# Design review: a minibinder against an ASCH domain-containing protein

The target was an ASCH domain-containing protein, possibly a single domain of it. Its site combined a largely hydrophobic helical surface with adjoining loops that offered backbone hydrogen-bonding groups and acidic side chains.

Target sequence: MKAITIWQPWAEFIAAGVKHNETRSWATKYRGPIAIHAAVKPIRQVVPLLSEKAFGLMVEKLEKASMANGELLTYFNYGEVIATAELVACHLITEEYLSTLPDTEKALGDYSLGRYAWELRNVKELPEPIKAKGQQGLWSWEA

Starting 89-residue minibinder: MAKRRKITKPRVRILRMSRSENGFDVKVRLIYRPDDPESEVREFTFSFRISRGNKEEQIDRVRRETRDLGDDVTEYAVDSVVQLYDLFF

Computed backbone of the complex, before any changes:
Amino acid sequence: MKAITIWQPWAEFIAAGVKHNETRSWATKYRGPIAIHAAVKPIRQVVPLLSEKAFGLMVEKLEKASMANGELLTYFNYGEVIATAELVACHLITEEYLSTLPDTEKALGDYSLGRYAWELRNVKELPEPIKAKGQQGLWSWEA
Amino acid sequence: MAKRRKITKPRVRILRMSRSENGFDVKVRLIYRPDDPESEVREFTFSFRISRGNKEEQIDRVRRETRDLGDDVTEYAVDSVVQLYDLFF
Repeated sequence: MKAITIWQPWAEFIAAGVKHNETRSWATKYRGPIAIHAAVKPIRQVVPLLSEKAFGLMVEKLEKASMANGELLTYFNYGEVIATAELVACHLITEEYLSTLPDTEKALGDYSLGRYAWELRNVKELPEPIKAKGQQGLWSWEA
Repeated sequence: MAKRRKITKPRVRILRMSRSENGFDVKVRLIYRPDDPESEVREFTFSFRISRGNKEEQIDRVRRETRDLGDDVTEYAVDSVVQLYDLFF
């Protein structure tokens, strides 16, 4: 199965079904099953880059974790495949494409003109995350 | 009909977390049961700030604010502050 490595909290946003596109500087012709791999990068290095919407969504996830058990450090998974999805389209980001997206989606990625949005559907969270060493780009993962 | 909570140890609920100039302001609710097992569940709300270099100050503050709630409650509150601090710094 192909896999793509994504920084937290973005990987969790995809797994939870609130982020529907992954943006990249490069296009792909691949369509089909794709594994969502959460990078090892600690969230403390990513928080300064978050939009207010992305920060608010992260806080909502922390609130849910605190309500369930009050233990917060185990909330984010790192260095693991956390979900599978279907890669159904790859869109060049033009002004016309952006006009089709809700503002909430645009707040959850780098939608600079000339980049590509990889459209994901049928996201399924894994019941237990699977440890995997991430690689750059679209890489082959043995499930 | 309200369902009676089954808690055997204190829990923390994040009520609010927001960015500020040099860190994060956090408001939490402790949910705990006094030492008497027949006592009702109680709640205690407190606030703290996560910023670079203030970890021990916030731990000391939390210990002072929670000292009358019981040692187990205080220790859990301190652990929760440490967990949140380490998540961001």

The binder initially met this site mainly through its first two strands and second helix. Each mutant was compared with the parent, the best design up to that point. All structures and binding changes were computational predictions, unconfirmed by measurement.

## 1. Binder Arg19 and Tyr76

Compared with the parent, the binder carrying p.Arg19Asn and p.Tyr76Phe lost predicted affinity. Arg19, on strand 1, had formed a salt bridge with target Glu52, hydrogen-bonded to the Leu50 backbone and rested against Phe55. Tyr76, on helix 2, had hydrogen-bonded to the target's Gly70 backbone. The edits removed a charge and a hydroxyl together, and the mutant could not be placed reliably.

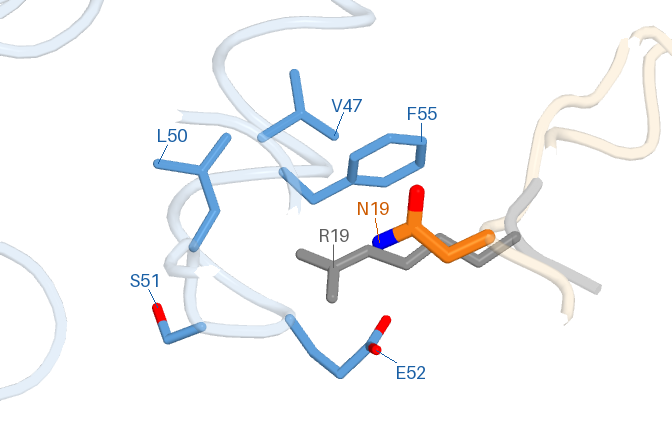
The p.Arg19Asn mutant is overlaid on the parent's pose near target Leu50, Glu52 and Phe55, with the old side chain gray, the new orange and target residues blue. In every panel, a dashed line is a polar contact in that particular model; some don't hold up in repeat predictions, and the text doesn't count them.

## 2. Binder Met17

The p.Met17Leu edit greatly improved predicted binding and was carried forward. Both side chains lay against target Phe55 and Val59 from strand 1. Leucine, branched and less flexible, may have fitted this hydrophobic patch at a lower entropic cost. Binder Arg11 and Ile31 also gained contact with target Met67, while binder Leu87 left target Leu62.

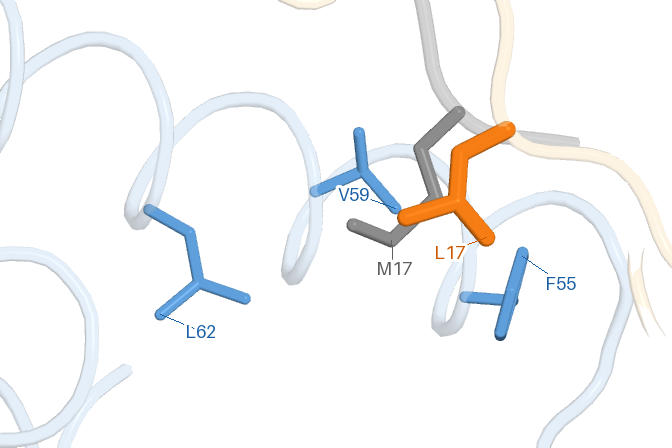
The p.Met17Leu edit is shown with target Phe55, Val59 and Leu62.

## 3. Binder Leu84

On its own, p.Leu84Ala appeared to strongly disfavor predicted binding. Leucine on helix 2 had nestled against target Leu72, whereas alanine only grazed Leu72 and Leu73. The methyl group probably left too much hydrophobic surface uncovered.

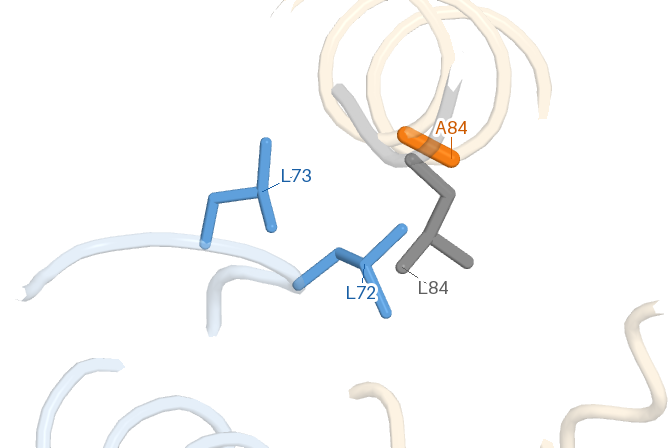
The p.Leu84Ala edit is shown with target Leu72 and Leu73.

## 4. Binder Lys9, Arg13 and Ile14

With p.Lys9His, p.Arg13Asn and p.Ile14His, predicted affinity went down. Loop residue 9 lost its faint target contact, and Asn13 only brushed target Met67, where arginine had rested. His14 gave up isoleucine's contacts with target Val59 and Glu63, including a backbone hydrogen bond. The pose shifted, and no single edit could be blamed.

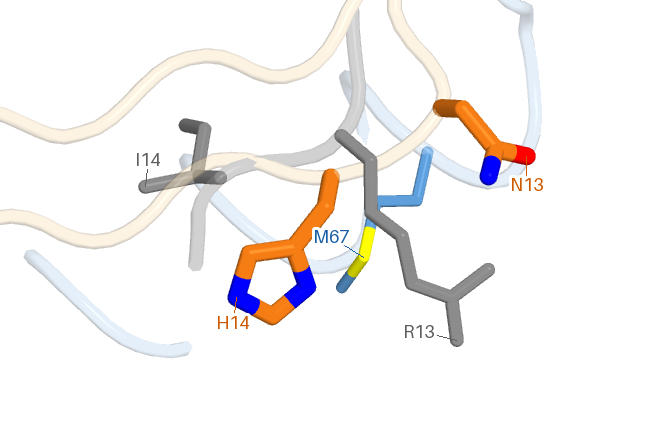
The p.Ile14His and p.Arg13Asn edits are shown near target Met67, with the old binder overlaid on the new pose.

## 5. Binder Glu21 and Arg67

Against the parent, the mutant carrying p.Glu21Gly and p.Arg67Glu showed a large loss of predicted affinity. Neither position, in a loop and helix 1 respectively, touched the target consistently before or after. Direct contacts did not explain the loss, though a looser loop or the charge reversal might have disturbed the binder's fold.

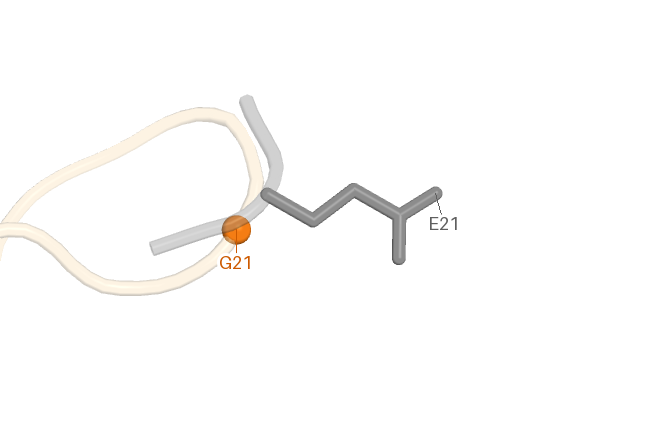
The p.Glu21Gly edit is shown with no target residue close enough to draw.

## 6. Binder Arg19

The effect of p.Arg19Ala was to reduce predicted binding sharply, leaving no dependable pose. Alanine could replace neither the salt bridge to target Glu52, the hydrogen bonds to the Leu50 and Ser51 backbones, nor the contact with Phe55. This isolated edit suggested that arginine's reach and charged tip anchored the strand.

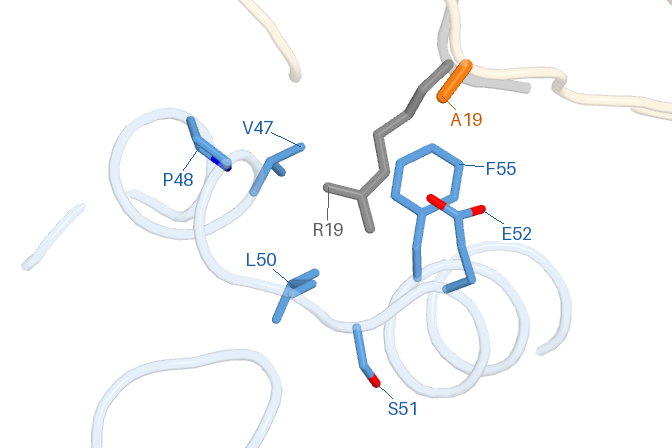
The p.Arg19Ala mutant is overlaid on the parent's pose near target Leu50, Ser51, Glu52 and Phe55.

## 7. Binder Phe89

Taken alone, p.Phe89His appeared to weaken predicted binding greatly. Both versions of this terminal residue merely skimmed target Arg44. Binder Ile31 lost target Met67 and binder Leu87 regained target Leu62, but these changes offered no clear explanation.

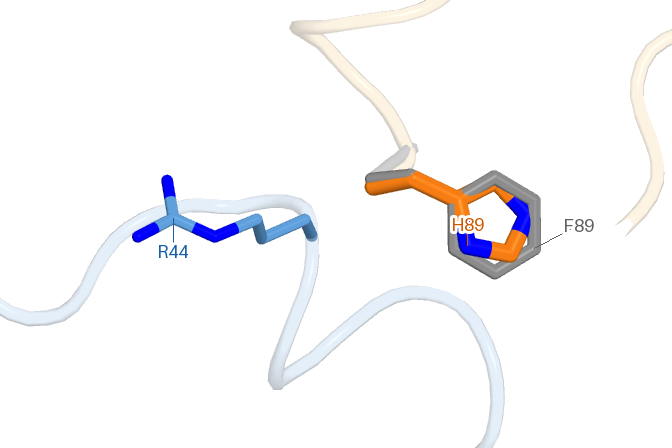
The p.Phe89His edit is shown beside target Arg44.

## 8. Binder Lys9, Ile14 and Phe89

For p.Lys9Leu, p.Ile14Asn and p.Phe89Val together, predicted affinity fell. Leu9 made no lasting target contact, and Val89 stayed marginal to target Arg44. Asn14 lost isoleucine's hold on target Val59 and Glu63. As with histidine, a polar residue may have suited this strand position poorly, although neither was tested alone.

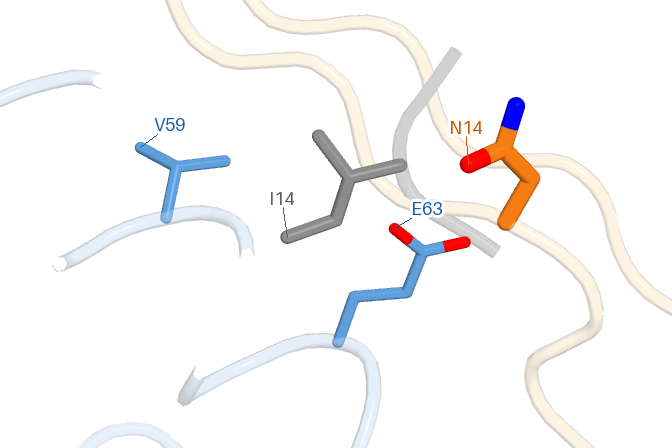
The p.Ile14Asn edit is shown with target Val59 and Glu63.

## 9. Binder Gln83

Relative to the parent, the p.Gln83Val mutant showed a steep loss of predicted affinity. Glutamine had reached from helix 2 to target Leu72 and Leu73; with valine, the model found no trustworthy pose. A short, β-branched side chain probably fell short of that loop and may also have destabilized the helix.

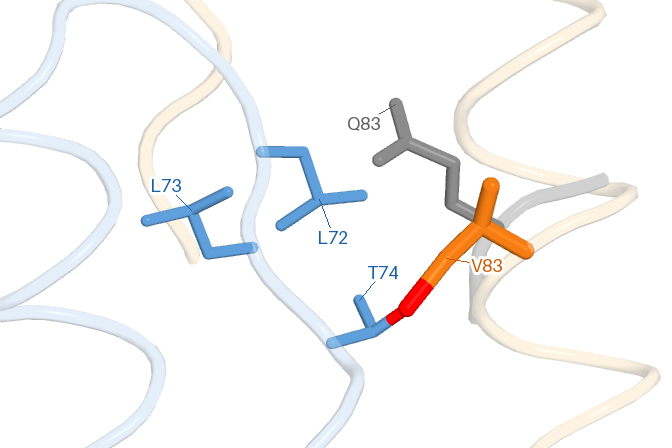
The p.Gln83Val edit is shown with target Leu72, Leu73 and Thr74.

## 10. Binder Leu87

The p.Leu87Tyr edit markedly reduced predicted binding. Tyrosine on helix 2 kept leucine's contact with target Leu73 and added Ile43, while binder Arg11 and Ile31 lost target Met67. Its hydroxyl may have been costly in these hydrophobic surroundings.

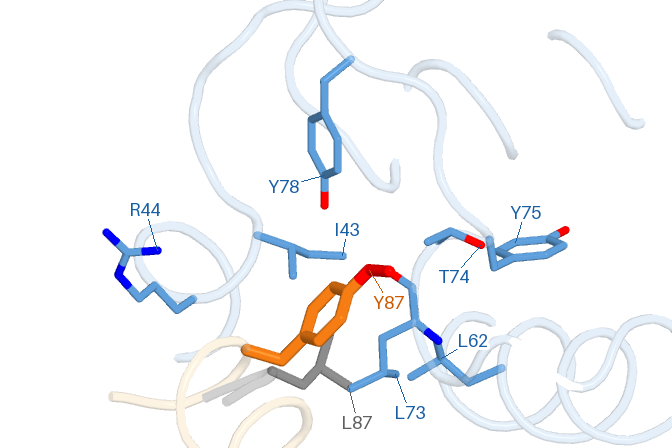
The p.Leu87Tyr edit is shown with target Ile43, Leu62 and Leu73.

## 11. Binder Arg13 and Phe89

Together, p.Arg13Lys and p.Phe89Asp appeared to strongly disfavor predicted binding. Lysine preserved the contact with target Met67, and aspartate only brushed target Arg44, forming no salt bridge. Binder Arg19 lost its bond to the target's Ser51 backbone, but the contacts explained little of the drop.

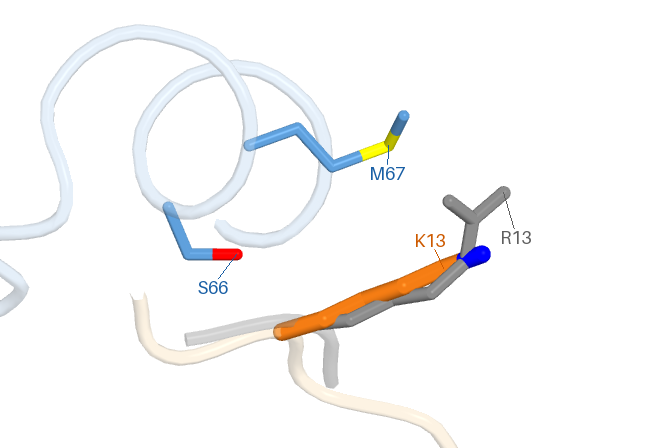
The p.Arg13Lys edit is shown near target Ser66 and Met67, with the old binder overlaid on the new pose.

## 12. Binder Pro10, Arg19 and Leu87

With p.Pro10Val, p.Arg19Phe and p.Leu87Phe, predicted affinity went far down, and the pose became uncertain. In the parent, loop residue Pro10 had grazed target Gly70 and Leu87 had touched target Leu73. Losing Arg19's polar network could have sufficed, given the alanine result, but the edits were not separated.

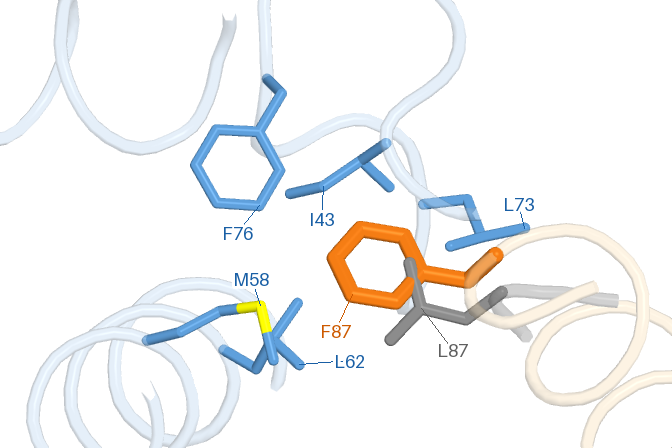
The p.Leu87Phe edit is shown with target Ile43, Met58, Leu62, Leu73 and Phe76.

## 13. Binder Ile14 and Asp79

Compared with the parent, the binder carrying p.Ile14Leu and p.Asp79Arg gained predicted affinity, and both edits were kept. Leu14 traded target Val59 for Leu62 and Leu72, still touched Glu63, and moved its backbone hydrogen bond from Glu63 to Ser66. On helix 2, Arg79 formed a salt bridge with target Glu71, where aspartate had made no stable contact. Binder Val12 also gained a backbone pairing with target Gly70. Hydrophobic fit, charge complementarity or both could have contributed.

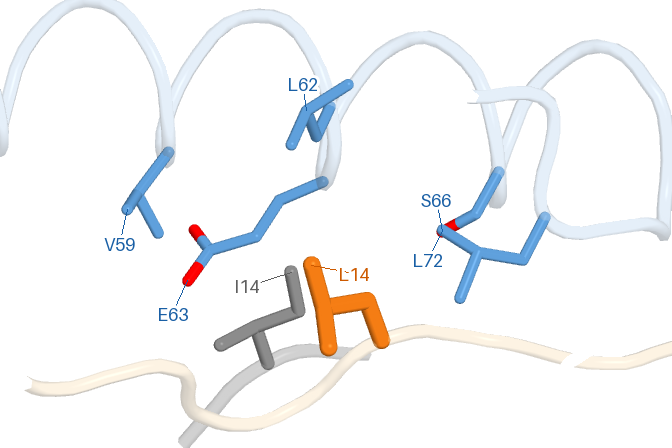
The p.Ile14Leu edit is shown with target Val59, Leu62, Glu63, Ser66 and Leu72.

## 14. Binder Gln83

The p.Gln83Arg edit improved predicted binding and entered the parent. Arginine retained glutamine's hydrogen bond to the target's Leu72 backbone and its contact with Thr74, gave up a backbone bond to Thr74, and added a salt bridge to Glu71. Unlike valine, it offered reach and hydrogen-bond donors, with a charge that probably suited the acidic loop.

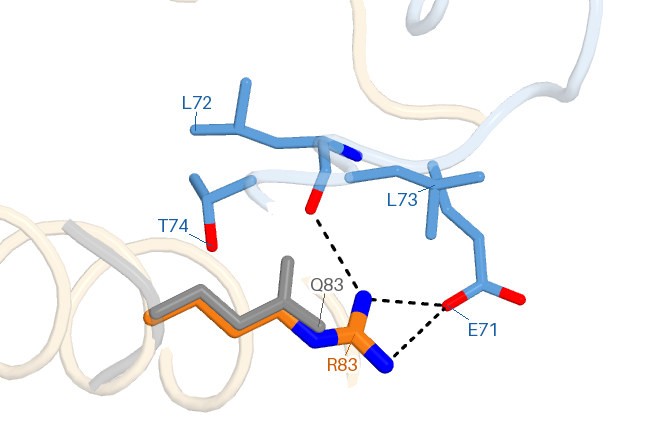
The p.Gln83Arg edit is shown with target Glu71, Leu72 and Thr74.

## 15. Binder Asp35, Glu38 and Phe88

As a set, p.Asp35Pro, p.Glu38Pro and p.Phe88Leu appeared to favor predicted binding, and all were retained. The loop positions had no sustained target contact before or after. Leu88, on helix 2, only skimmed target Val47, Phe55 and Met58, against which phenylalanine had pressed, while binder Leu17 regained target Phe55. Loop stiffening, reduced negative charge or relieved crowding might have helped; none was isolated.

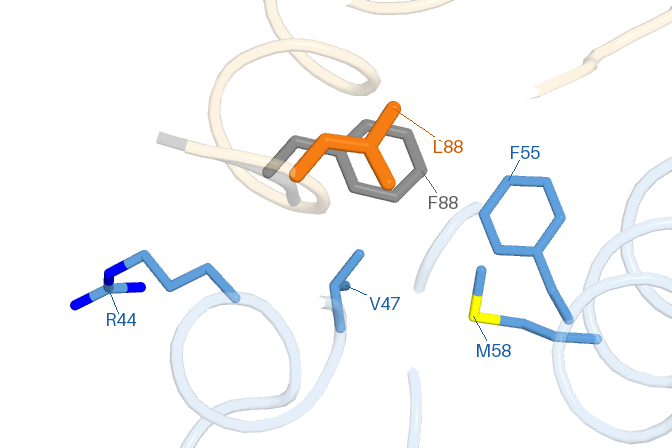
The p.Phe88Leu edit is shown with target Arg44, Val47, Phe55 and Met58.

## 16. Binder Leu87

For p.Leu87Phe, predicted affinity stayed roughly flat, so the parent stood. The ring kept leucine's contacts with target Ile43, Thr74 and Phe76 and added Met58 and Leu62, but the backbone bond to Arg44 disappeared. These changes may have offset each other.

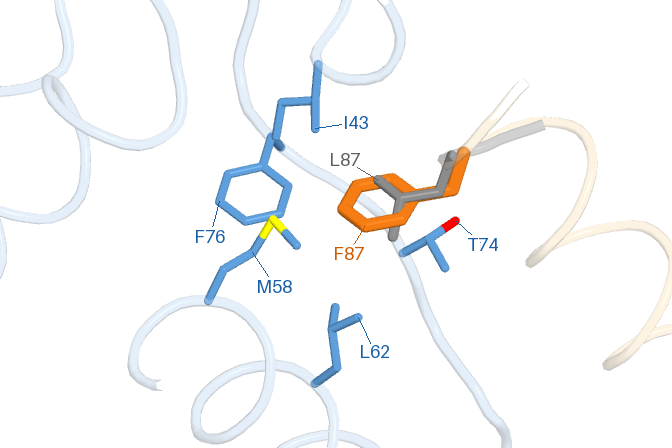
The p.Leu87Phe edit is shown with target Ile43, Met58, Leu62, Thr74 and Phe76.

## 17. Binder Tyr76

Against the parent, the p.Tyr76Leu mutant showed essentially no change in predicted affinity and was not kept. Tyrosine had leaned on target Glu71, whereas leucine only grazed Gly70 and Glu71. New contacts from binder Val12 to target Glu71 and Leu72 may have compensated.

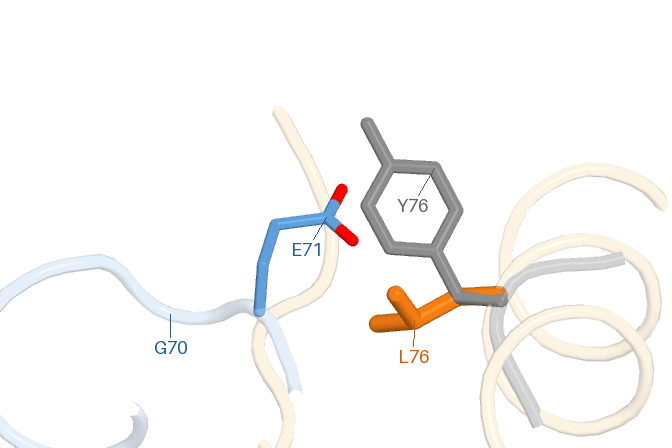
The p.Tyr76Leu edit is shown with target Gly70 and Glu71.

## 18. Binder Arg19 and Leu87

Combining p.Arg19Val and p.Leu87His greatly reduced predicted binding and left no credible pose. Valine could not reproduce arginine's bonds to target Glu52 and the Val47, Leu50 and Ser51 backbones. Histidine put a polar ring where leucine had met target Ile43 and Phe76. Either edit could have been responsible.

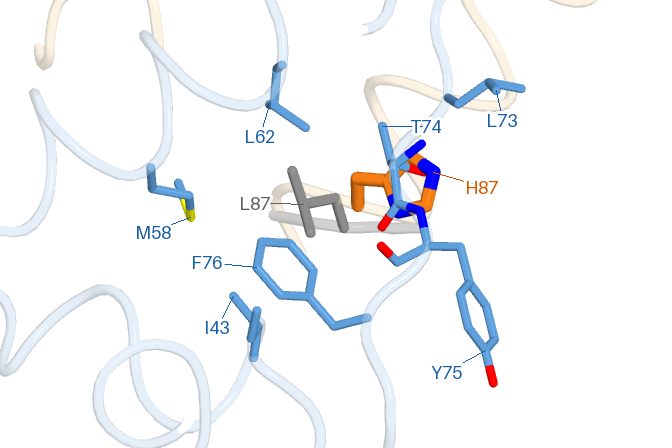
The mutant with p.Leu87His is overlaid on the parent's pose near target Ile43, Thr74 and Phe76.

## The best design

Mutant 15 was best overall, with a confidently modelled interface and far better predicted binding than the start. It carried p.Ile14Leu, p.Met17Leu, p.Asp35Pro, p.Glu38Pro, p.Asp79Arg, p.Gln83Arg and p.Phe88Leu.

Final sequence: MAKRRKITKPRVRLLRLSRSENGFDVKVRLIYRPPDPPSEVREFTFSFRISRGNKEEQIDRVRRETRDLGDDVTEYAVRSVVRLYDLLF

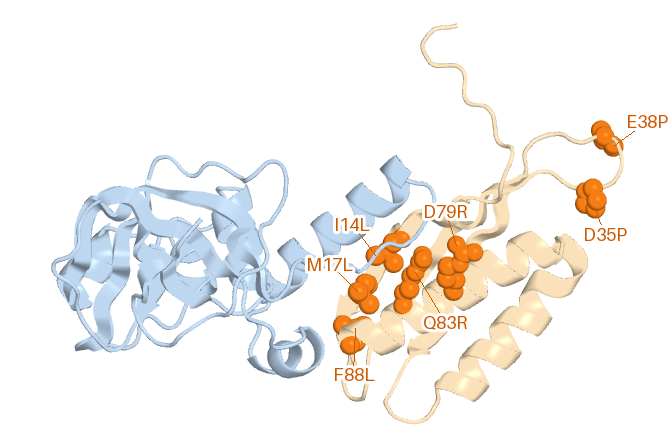
The final complex is shown with the target pale blue, the binder pale orange and side chains differing from the start as orange spheres.

## What this target wants

The predictions favored hydrophobic side chains flanked by arginines. Binder Arg19 engaged target Glu52 and nearby backbone, and every mutant lacking it lost a reliable pose. Arg83 engaged target Glu71, as did Arg79, whose benefit was seen only alongside Leu14.

Between them, the models favored binder Leu17 against target Phe55 and Val59, and Leu84 against target Leu72. Binder Leu14 covered target Leu62 and Leu72, and Phe24, never varied, covered target Val47 and Phe55. Binder position 87 accepted leucine or phenylalanine, and position 76 tolerated leucine in the final design.

The predictions disfavored alanine at binder position 84, valine at 83, tyrosine at 87 and, less certainly, polar residues at 14. Peripheral positions also called for caution: every mutant replacing binder Phe89 lost predicted affinity, as did the paired edit of Glu21 and Arg67.